Recognition of a Rothia tetratricopeptide repeat protein by a minibinder

The surface covered by the binder lay near the N-terminus of a tetratricopeptide repeat protein from Rothia. It was mostly helical, with small alanine and glycine residues set among larger nonpolar, polar and charged side chains.

The target sequence, possibly one domain of the full protein, was: TAWSKIRREKEIDPKTYAQAQLGLGTAYAESGKPDQAIKTWSSISHDDDPKTYADAQLNLGNTYDDLGKLDEAIKTWSSISHDDDPETYA

The starting minibinder, 87 residues long, was: MFMEMIRELMKNPGEELMEDLAMLAGVYLNQDNISDEDKELARRLLKVVANEGSNEDIVEVLKDYYEVAPPEDREVVEEAIRVFESQ

Predicted complex (target, then binder):
Amino acid sequence: TAWSKIRREKEIDPKTYAQAQLGLGTAYAESGKPDQAIKTWSSISHDDDPKTYADAQLNLGNTYDDLGKLDEAIKTWSSISHDDDPETYA
Amino acid sequence: MFMEMIRELMKNPGEELMEDLAMLAGVYLNQDNISDEDKELARRLLKVVANEGSNEDIVEVLKDYYEVAPPEDREVVEEAIRVFESQ
């Protein structure tokens, strides 16, 4: 089906893949499964879709912060401001 | 539209139907024009997968959505319920 094809074709439709993974990661976090959320959001790369990557990195940072992993949170949040939004702070 | 993509998925359900539905829900959860009802449907479907739920949990979500669905979507929702019940 079209959805089987999208799932197997990350390299062809990386934006759709990234958007799906963003939503799934959020569901894991809301279900009290932060480790699975982190794993899912970490699968999203900047090259898949820069906007979705930025959203994923924000969610990762917030999740690390909620777990008390402040060094990881700061590192993750700092990566967003450096790389991902040409509108930021010109 | 979310419902039309669900219709297409139900035509040829694969071995990983629940996971395919969850990926579709994930894409549509973040769309700007999604209705509040469809957003809640997408959210609940994703949570079933996140909690390692069953086809029966999916059917429950779909039955709840049926009660608030626009009339034009009810046929798709009924079909999806039947497909998941037949798994």
């Amino acid at each position: 089906t079209a959805w089987s094809k999208i799932r197997r074709e990350k390299e062809i439709d990386p934006k759709t893949y990234a958007q799906a993974q963003l939503g799934l990661g959020t569901a894991y976090a809301e279900s009290g499964k932060p480790d699975q959320a982190i794993k899912t959001w970490s699968s999203i790369s900047h090259d898949d879709d820069p906007k979705t990557y930025a959203d994923a990195q924000l969610n990762l940072g917030n999740t690390y912060d909620d777990l008390g992993k402040l060094d990881e949170a700061i590192k993750t949040w700092s990566s967003i401001s450096h790389d991902d939004d040409p509108e930021t702070y010109a | 539209m979310f419902m039309e993509m669900i219709r297409e998925l139900m035509k040829n359900p694969g071995e990983e139907l629940m996971e395919d539905l969850a990926m579709l829900a994930g894409v549509y959860l973040n769309q700007d024009n999604i209705s509040d009802e469809d957003k809640e449907l997408a959210r609940r479907l994703l949570k079933v997968v996140a909690n390692e739920g069953s086809n029966e949990d999916i059917v429950e979500v779909l039955k709840d959505y049926y009660e608030v669905a626009p009339p034009e979507d009810r046929e798709v929702v009924e079909e999806a319920i039947r497909v998941f019940e037949s798994q």

All structures and outcomes described here were computed, and none was measured. Each variant was made from the running best, initially the starting design, and compared with it. Mutations were carried forward only when a variant became the new running best.

The first variant was L9N+L46M. Binder Leu9, in helix 1, had no steady contact with the target, while Leu46, in helix 3, rested on target Gly23 and Leu24. Our model estimated that the pair diminished binding. The binder could no longer be placed with confidence, so no new contacts could be read, and the effects of the two mutations could not be separated.

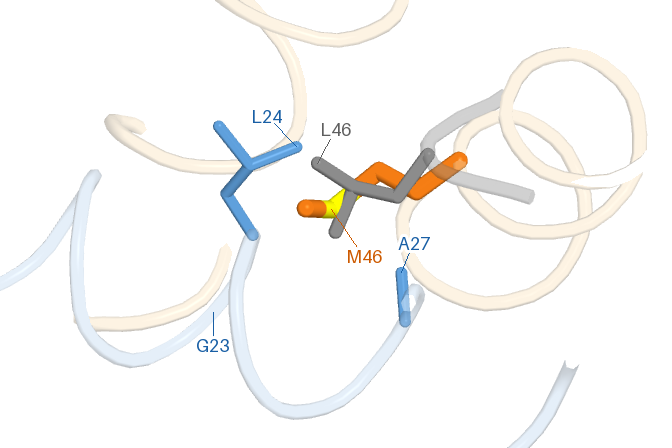
L46M is shown with target Gly23, Leu24 and Ala27, with the old side chain in gray, the new one in orange and target residues in blue. In every panel, a dashed line is a polar contact in that particular model; the description keeps to bonds found in a majority of the models.

K47W replaced a helix 3 lysine that only grazed target Ala27, Glu30 and Ser31. Computed scoring placed the variant below the running best. No reliable binding arrangement emerged, perhaps because the rigid indole was too bulky to lie against this part of the target helix.

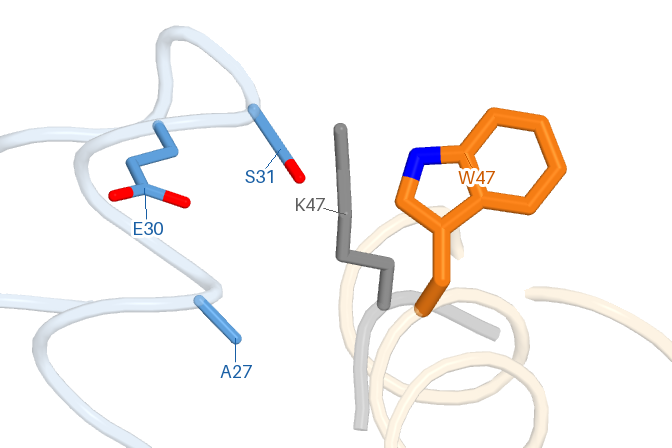
K47W is shown with target Ala27, Glu30 and Ser31.

M23F+A50V altered two helices. Binder Met23, in helix 2, lay against target Ala20, while Ala50, in helix 3, touched target Ala27 and Tyr28 and made a backbone hydrogen bond to Lys33. Predicted binding was far stronger than for the starting design, and the variant became the running best.

Phe23 reached across target Ile6, Arg8, Thr16, Tyr17 and Ala20, and Val50 kept the contacts of the alanine. Binder Glu16 and Asp20 gained salt bridges to target Arg8, and Asp20 also met Ile6. The ring probably filled the space between two target helices more completely than methionine had, although valine may also have contributed, and neither mutation was tested alone.

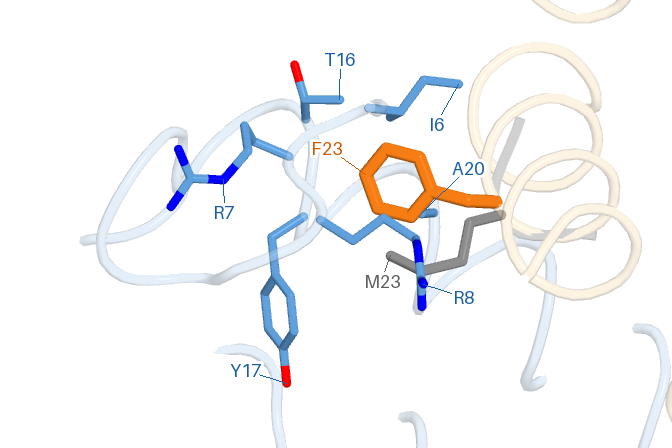
M23F is shown with target Ile6, Arg7, Arg8, Thr16, Tyr17 and Ala20.

N12L+L24F changed binder Asn12, a loop residue without a steady partner, and binder Leu24, which touched target Ile6 from helix 2. As a result, predicted affinity decreased. Leu12 made no lasting contact, and Phe24 met target Trp3 as well as Ile6. Binder Val27 and Asn30 gained contacts, but Leu29 and Leu46 left target Gly23, suggesting that new packing came at the expense of the existing fit.

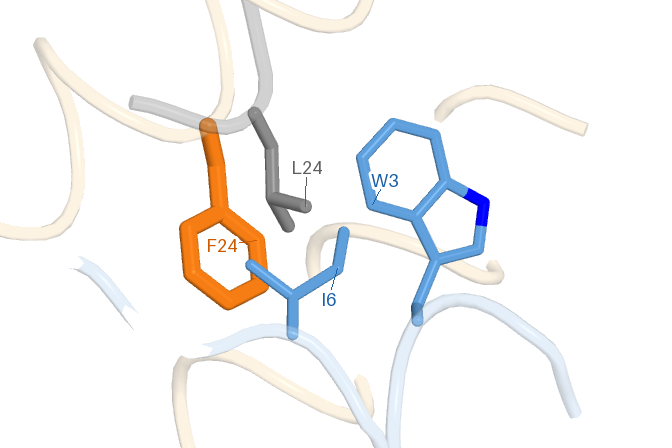
L24F is shown with target Trp3 and Ile6.

L46K+V50T put polar side chains into helix 3, where Leu46 had covered target Gly23, Leu24 and Ala27, and Val50 had covered Ala27 and Tyr28. Our model estimated that the pair greatly diminished binding, and it found no dependable placement for the binder. Burying a charge or a hydroxyl against this nonpolar patch would probably cost hydration with little in return, though the share of each mutation was unknown.

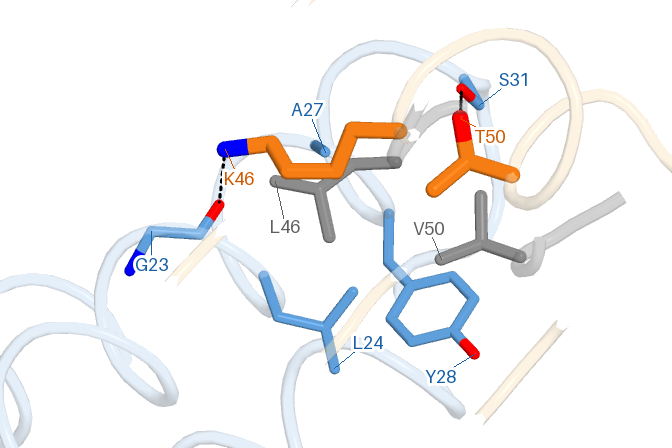
V50T and L46K are shown with target Gly23, Leu24, Ala27, Tyr28 and Ser31.

F23A+N51R removed the ring that spanned target Ile6, Arg8, Thr16, Tyr17 and Ala20, and replaced the helix 3 asparagine that hydrogen-bonded to target Ser31. Computed scoring put the variant far below the running best. Arg51 kept the hydrogen bond and lay against Ser31, but Ala23 touched only target Trp3 and Arg7, and binder Asp20 lost its salt bridge to Arg8. The missing ring seemed the likelier cause, although a cost from the arginine could not be excluded.

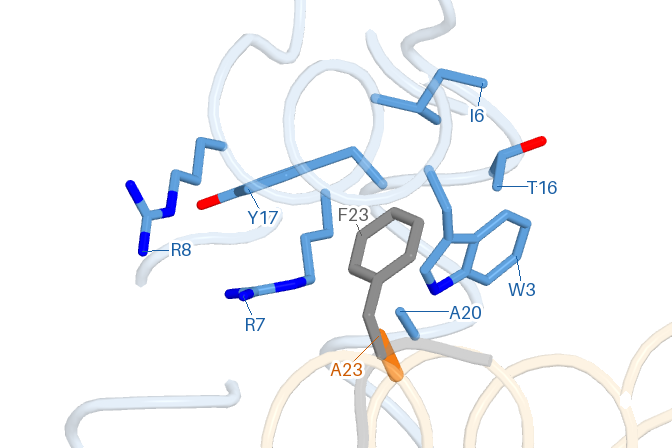
F23A is shown with target Trp3, Ile6, Arg7, Arg8, Thr16, Tyr17 and Ala20.

K47L returned to the helix 3 lysine that skimmed target Ala27, Glu30 and Ser31. Predicted binding strength was higher than for the running best, and the mutation was carried forward with M23F+A50V. Leu47 settled against target Ala27 and Glu30, while binder Leu46 gave up its own contact with Ala27. Taken with the tryptophan result, this suggested room for a nonpolar side chain of moderate size.

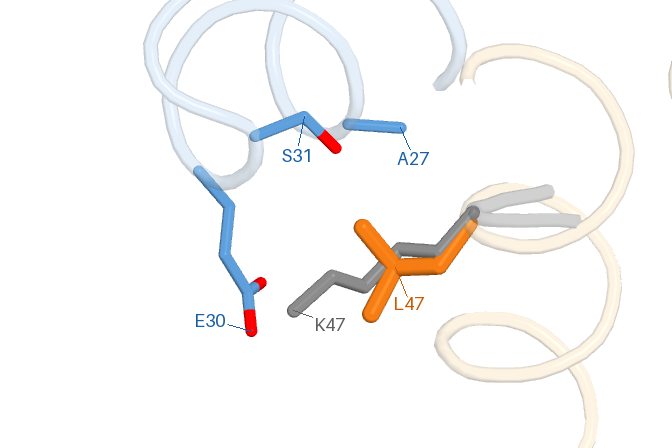
K47L is shown with target Ala27, Glu30 and Ser31.

G26N+R43E changed binder Gly26, in helix 2, which lay just within reach of target Gln19, Ala20, Gly23 and Leu24, and Arg43, in helix 3, which formed a salt bridge with target Glu30. As a result, expected affinity fell sharply. No well-defined complex was obtained. Asparagine may have crowded a close approach between helices, glutamate may have repelled Glu30, or both.

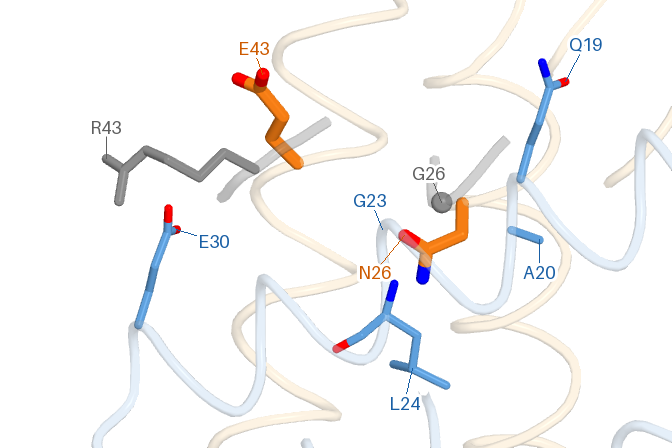
G26N and R43E are shown with target Gln19, Ala20, Gly23, Leu24 and Glu30.

L24R+R43F replaced binder Leu24, which now rested on target Trp3, and the arginine paired with target Glu30. Our model estimated a large loss of binding. Arg24 found no steady partner, and Phe43 lay on target Thr26, Ala27 and Glu30 without the salt bridge. The binder shifted, bringing its Glu19 to target Trp3, Ser4 and Lys5 and taking Phe23 off Tyr17. The new contacts apparently did not repay those lost.

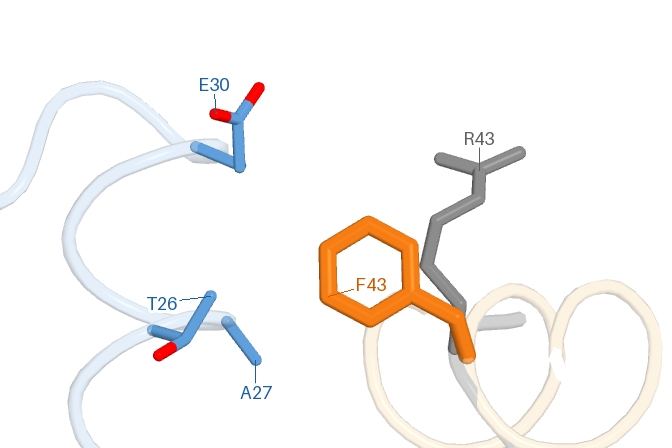
R43F is shown with target Thr26, Ala27 and Glu30.

L46Y changed only the helix 3 leucine that lay against target Leu24. Computed scoring placed it far below the running best, and the position of the binder became uncertain. Tyrosine is longer than leucine and ends in a hydroxyl, and it probably could not be accommodated where the helices met so closely.

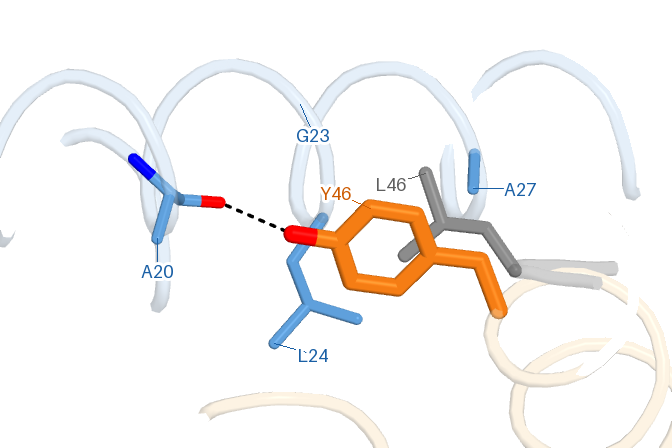
L46Y is shown with target Ala20, Gly23, Leu24 and Ala27.

E19R reversed the charge of a helix 2 glutamate that brushed target Arg7. Modelled binding strength seemed lower than for the running best. Arg19 came close to target Arg8, and binder Phe23 lost touch with Ile6. Repulsion between like charges was a plausible cause, even though the glutamate had made little direct contact.

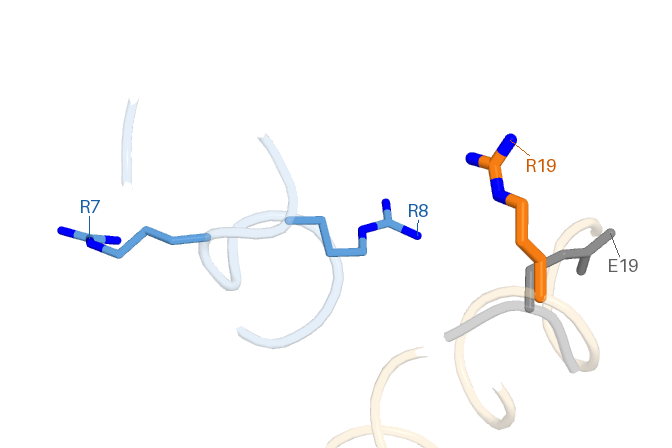
E19R is shown with target Arg7 and Arg8.

D20L replaced a helix 2 aspartate that hydrogen-bonded to target Thr1 and the backbone of Ser4 and formed a salt bridge with Arg7. As a result, predicted affinity dropped steeply. Leu20 touched only target Ala2, the binder moved, and its Glu16 lost the salt bridge to target Arg8. Leucine branches much as aspartate does but cannot make these polar interactions, which had probably held this end of the interface in register.

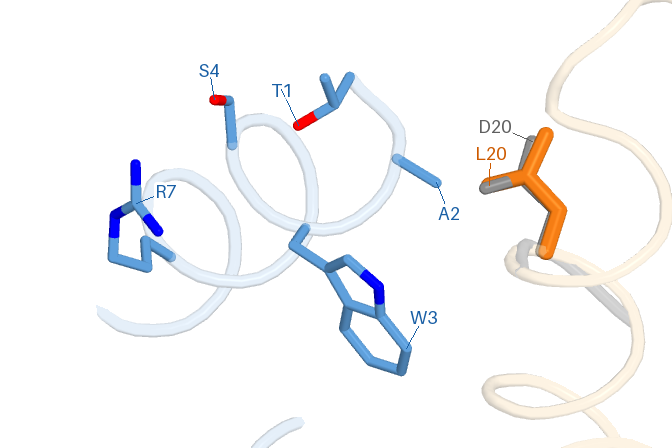
D20L is shown with target Thr1, Ala2, Trp3, Ser4 and Arg7.

L9H altered a helix 1 leucine that by now made glancing contact with target Thr1 and Trp3. Our model estimated that it greatly weakened binding. His9 only grazed target Ser4, while binder Leu29 left target Thr26 and Leu46 regained Ala27. These small changes did not explain so large an effect, and the leucine may instead have supported the binder's own fold.

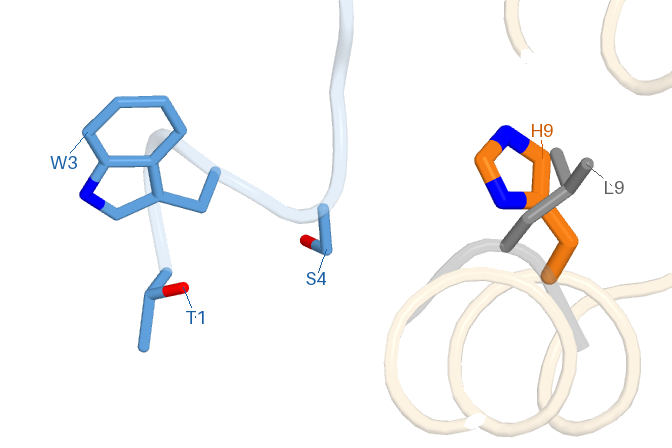
L9H is shown with target Thr1, Trp3 and Ser4.

G14L added a side chain to a loop glycine that scarcely reached target Thr1. Computed scoring left the variant far below the running best. Leu14 made no steady contact, and binder Leu29 lost target Gly23 and Thr26, although Asn30 and Leu46 gained contacts. Glycine permits backbone angles that leucine resists, so an altered loop may have disturbed the helix that followed it.

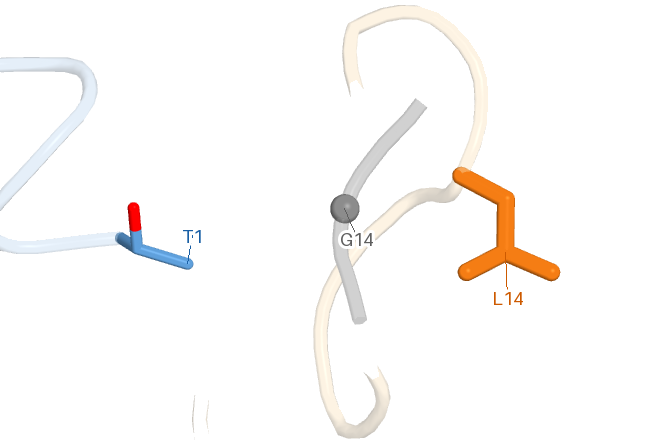
G14L is shown with target Thr1.

F23M+N30S restored methionine where Phe23 now touched target Trp3, Ile6, Arg7, Thr16, Tyr17 and Ala20, and shortened a loop asparagine that lay on target Leu22. Predicted binding was much weaker than for the running best. Met23 retained only Trp3 and Ile6, and Ser30 turned to target Gln19, hydrogen-bonding to its backbone. Binder Glu16 also lost its salt bridge to Arg8. The result again pointed to the value of the ring, with the second mutation leaving some doubt.

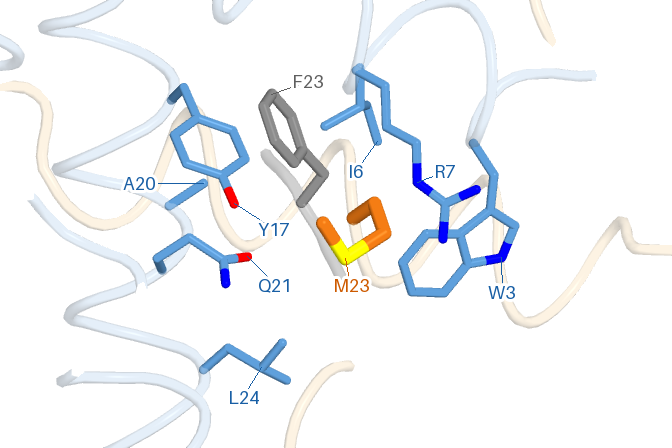
F23M is shown with target Trp3, Ile6, Arg7, Tyr17, Ala20, Gln21 and Leu24.

R43H changed only the helix 3 arginine that paired with target Glu30. As a result, computed affinity decreased. His43 made a hydrogen bond to Glu30 in place of the salt bridge, and binder Leu29 lost target Gly23 and Thr26. Being shorter and mostly uncharged, histidine was probably a poorer partner for the carboxylate.

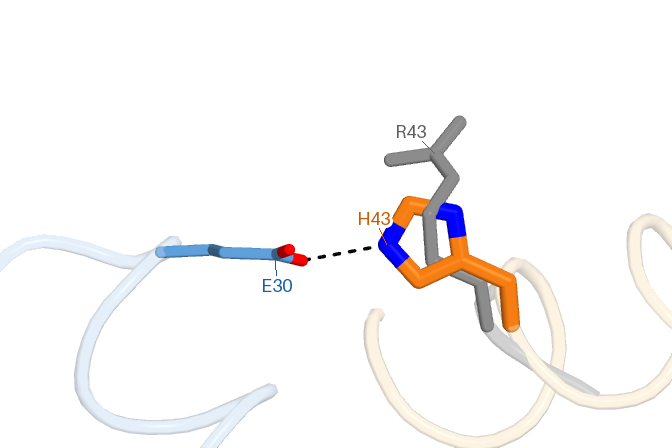
R43H is shown with target Glu30.

M5L+L46Y changed binder Met5, which leaned on target Trp3 from helix 1, and Leu46, which lay on target Leu24. Our model estimated that the pair strongly diminished binding, and no trustworthy arrangement of the complex was found. L46Y had done the same alone, so little could be learned about M5L.

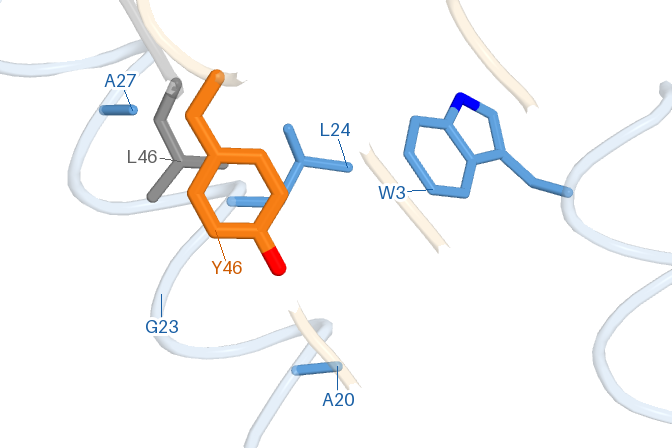
L46Y is shown with target Trp3, Ala20, Gly23, Leu24 and Ala27.

D20E+V50F enlarged both the aspartate that engaged target Thr1, Ser4 and Arg7 and the valine that sat on target Ala27 and Tyr28. Computed scoring placed the variant far below the running best. The binder had no well-defined position. The longer acid may have misaligned its hydrogen bonds, or the ring may have overfilled a site that accepted alanine and valine.

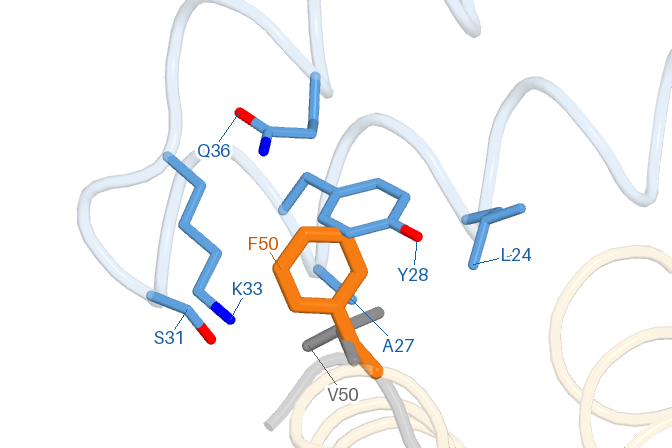
V50F, laid onto the earlier design's pose, is shown with target Leu24, Ala27, Tyr28, Ser31, Lys33 and Gln36.

L29T replaced a helix 2 leucine that covered target Gly23 and Thr26. Predicted binding strength seemed lower than for the running best. Thr29 only brushed Gly23, and binder Asn30 lost its contact with target Leu22. Threonine was probably too short to reach into the hollow left by the target's glycine.

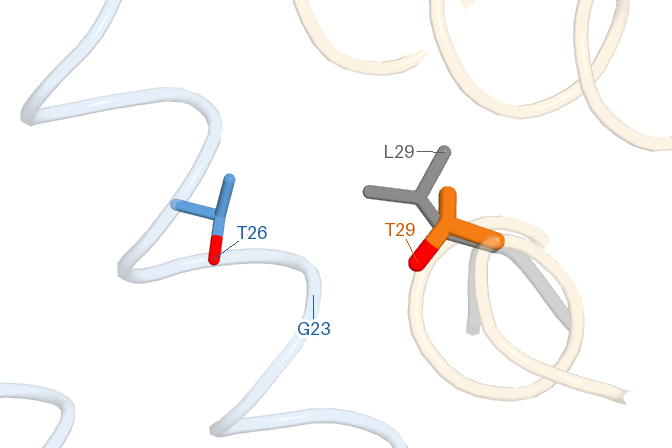
L29T is shown with target Gly23 and Thr26.

The best design overall carried M23F+K47L+A50V. It was predicted to bind far better than the starting design, and its interface was modelled with confidence.

Its sequence was: MFMEMIRELMKNPGEELMEDLAFLAGVYLNQDNISDEDKELARRLLLVVVNEGSNEDIVEVLKDYYEVAPPEDREVVEEAIRVFESQ

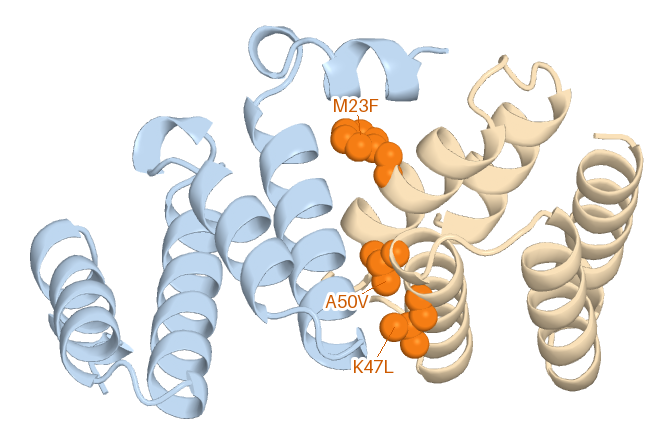
The whole final complex is shown with the target in pale blue, the binder in pale orange and the side chains that differ from the start as orange spheres.

The predictions favored a closely fitted nonpolar center with complementary charges at its ends. Binder position 23 did best with an aromatic ring spanning target Trp3, Ile6, Arg7, Thr16, Tyr17 and Ala20, although it was never mutated alone. Along the target helix from Gly23 to Glu30, the preferred side chains were aliphatic and of moderate size: leucine at binder positions 29, 46 and 47, and valine at 50. Binder Met5 and Leu24 covered target Trp3, and Val27 covered Ala20. At one end, binder Glu16 and Asp20 supplied acids for the basic patch of target Arg7 and Arg8. At the other, binder Arg43 paired with target Glu30, and Asn51 hydrogen-bonded to Ser31.

The predictions disfavored large aromatic rings at binder positions 46 and 47, a positive charge at 19, a short polar residue at 29, and loss of the charge at 20 or 43. Paired mutations also cautioned, less directly, against polar residues at 46 and 50, a ring at 50 and a side chain at 26. Binder Leu9 and Gly14 were best left in place, although they hardly touched the target.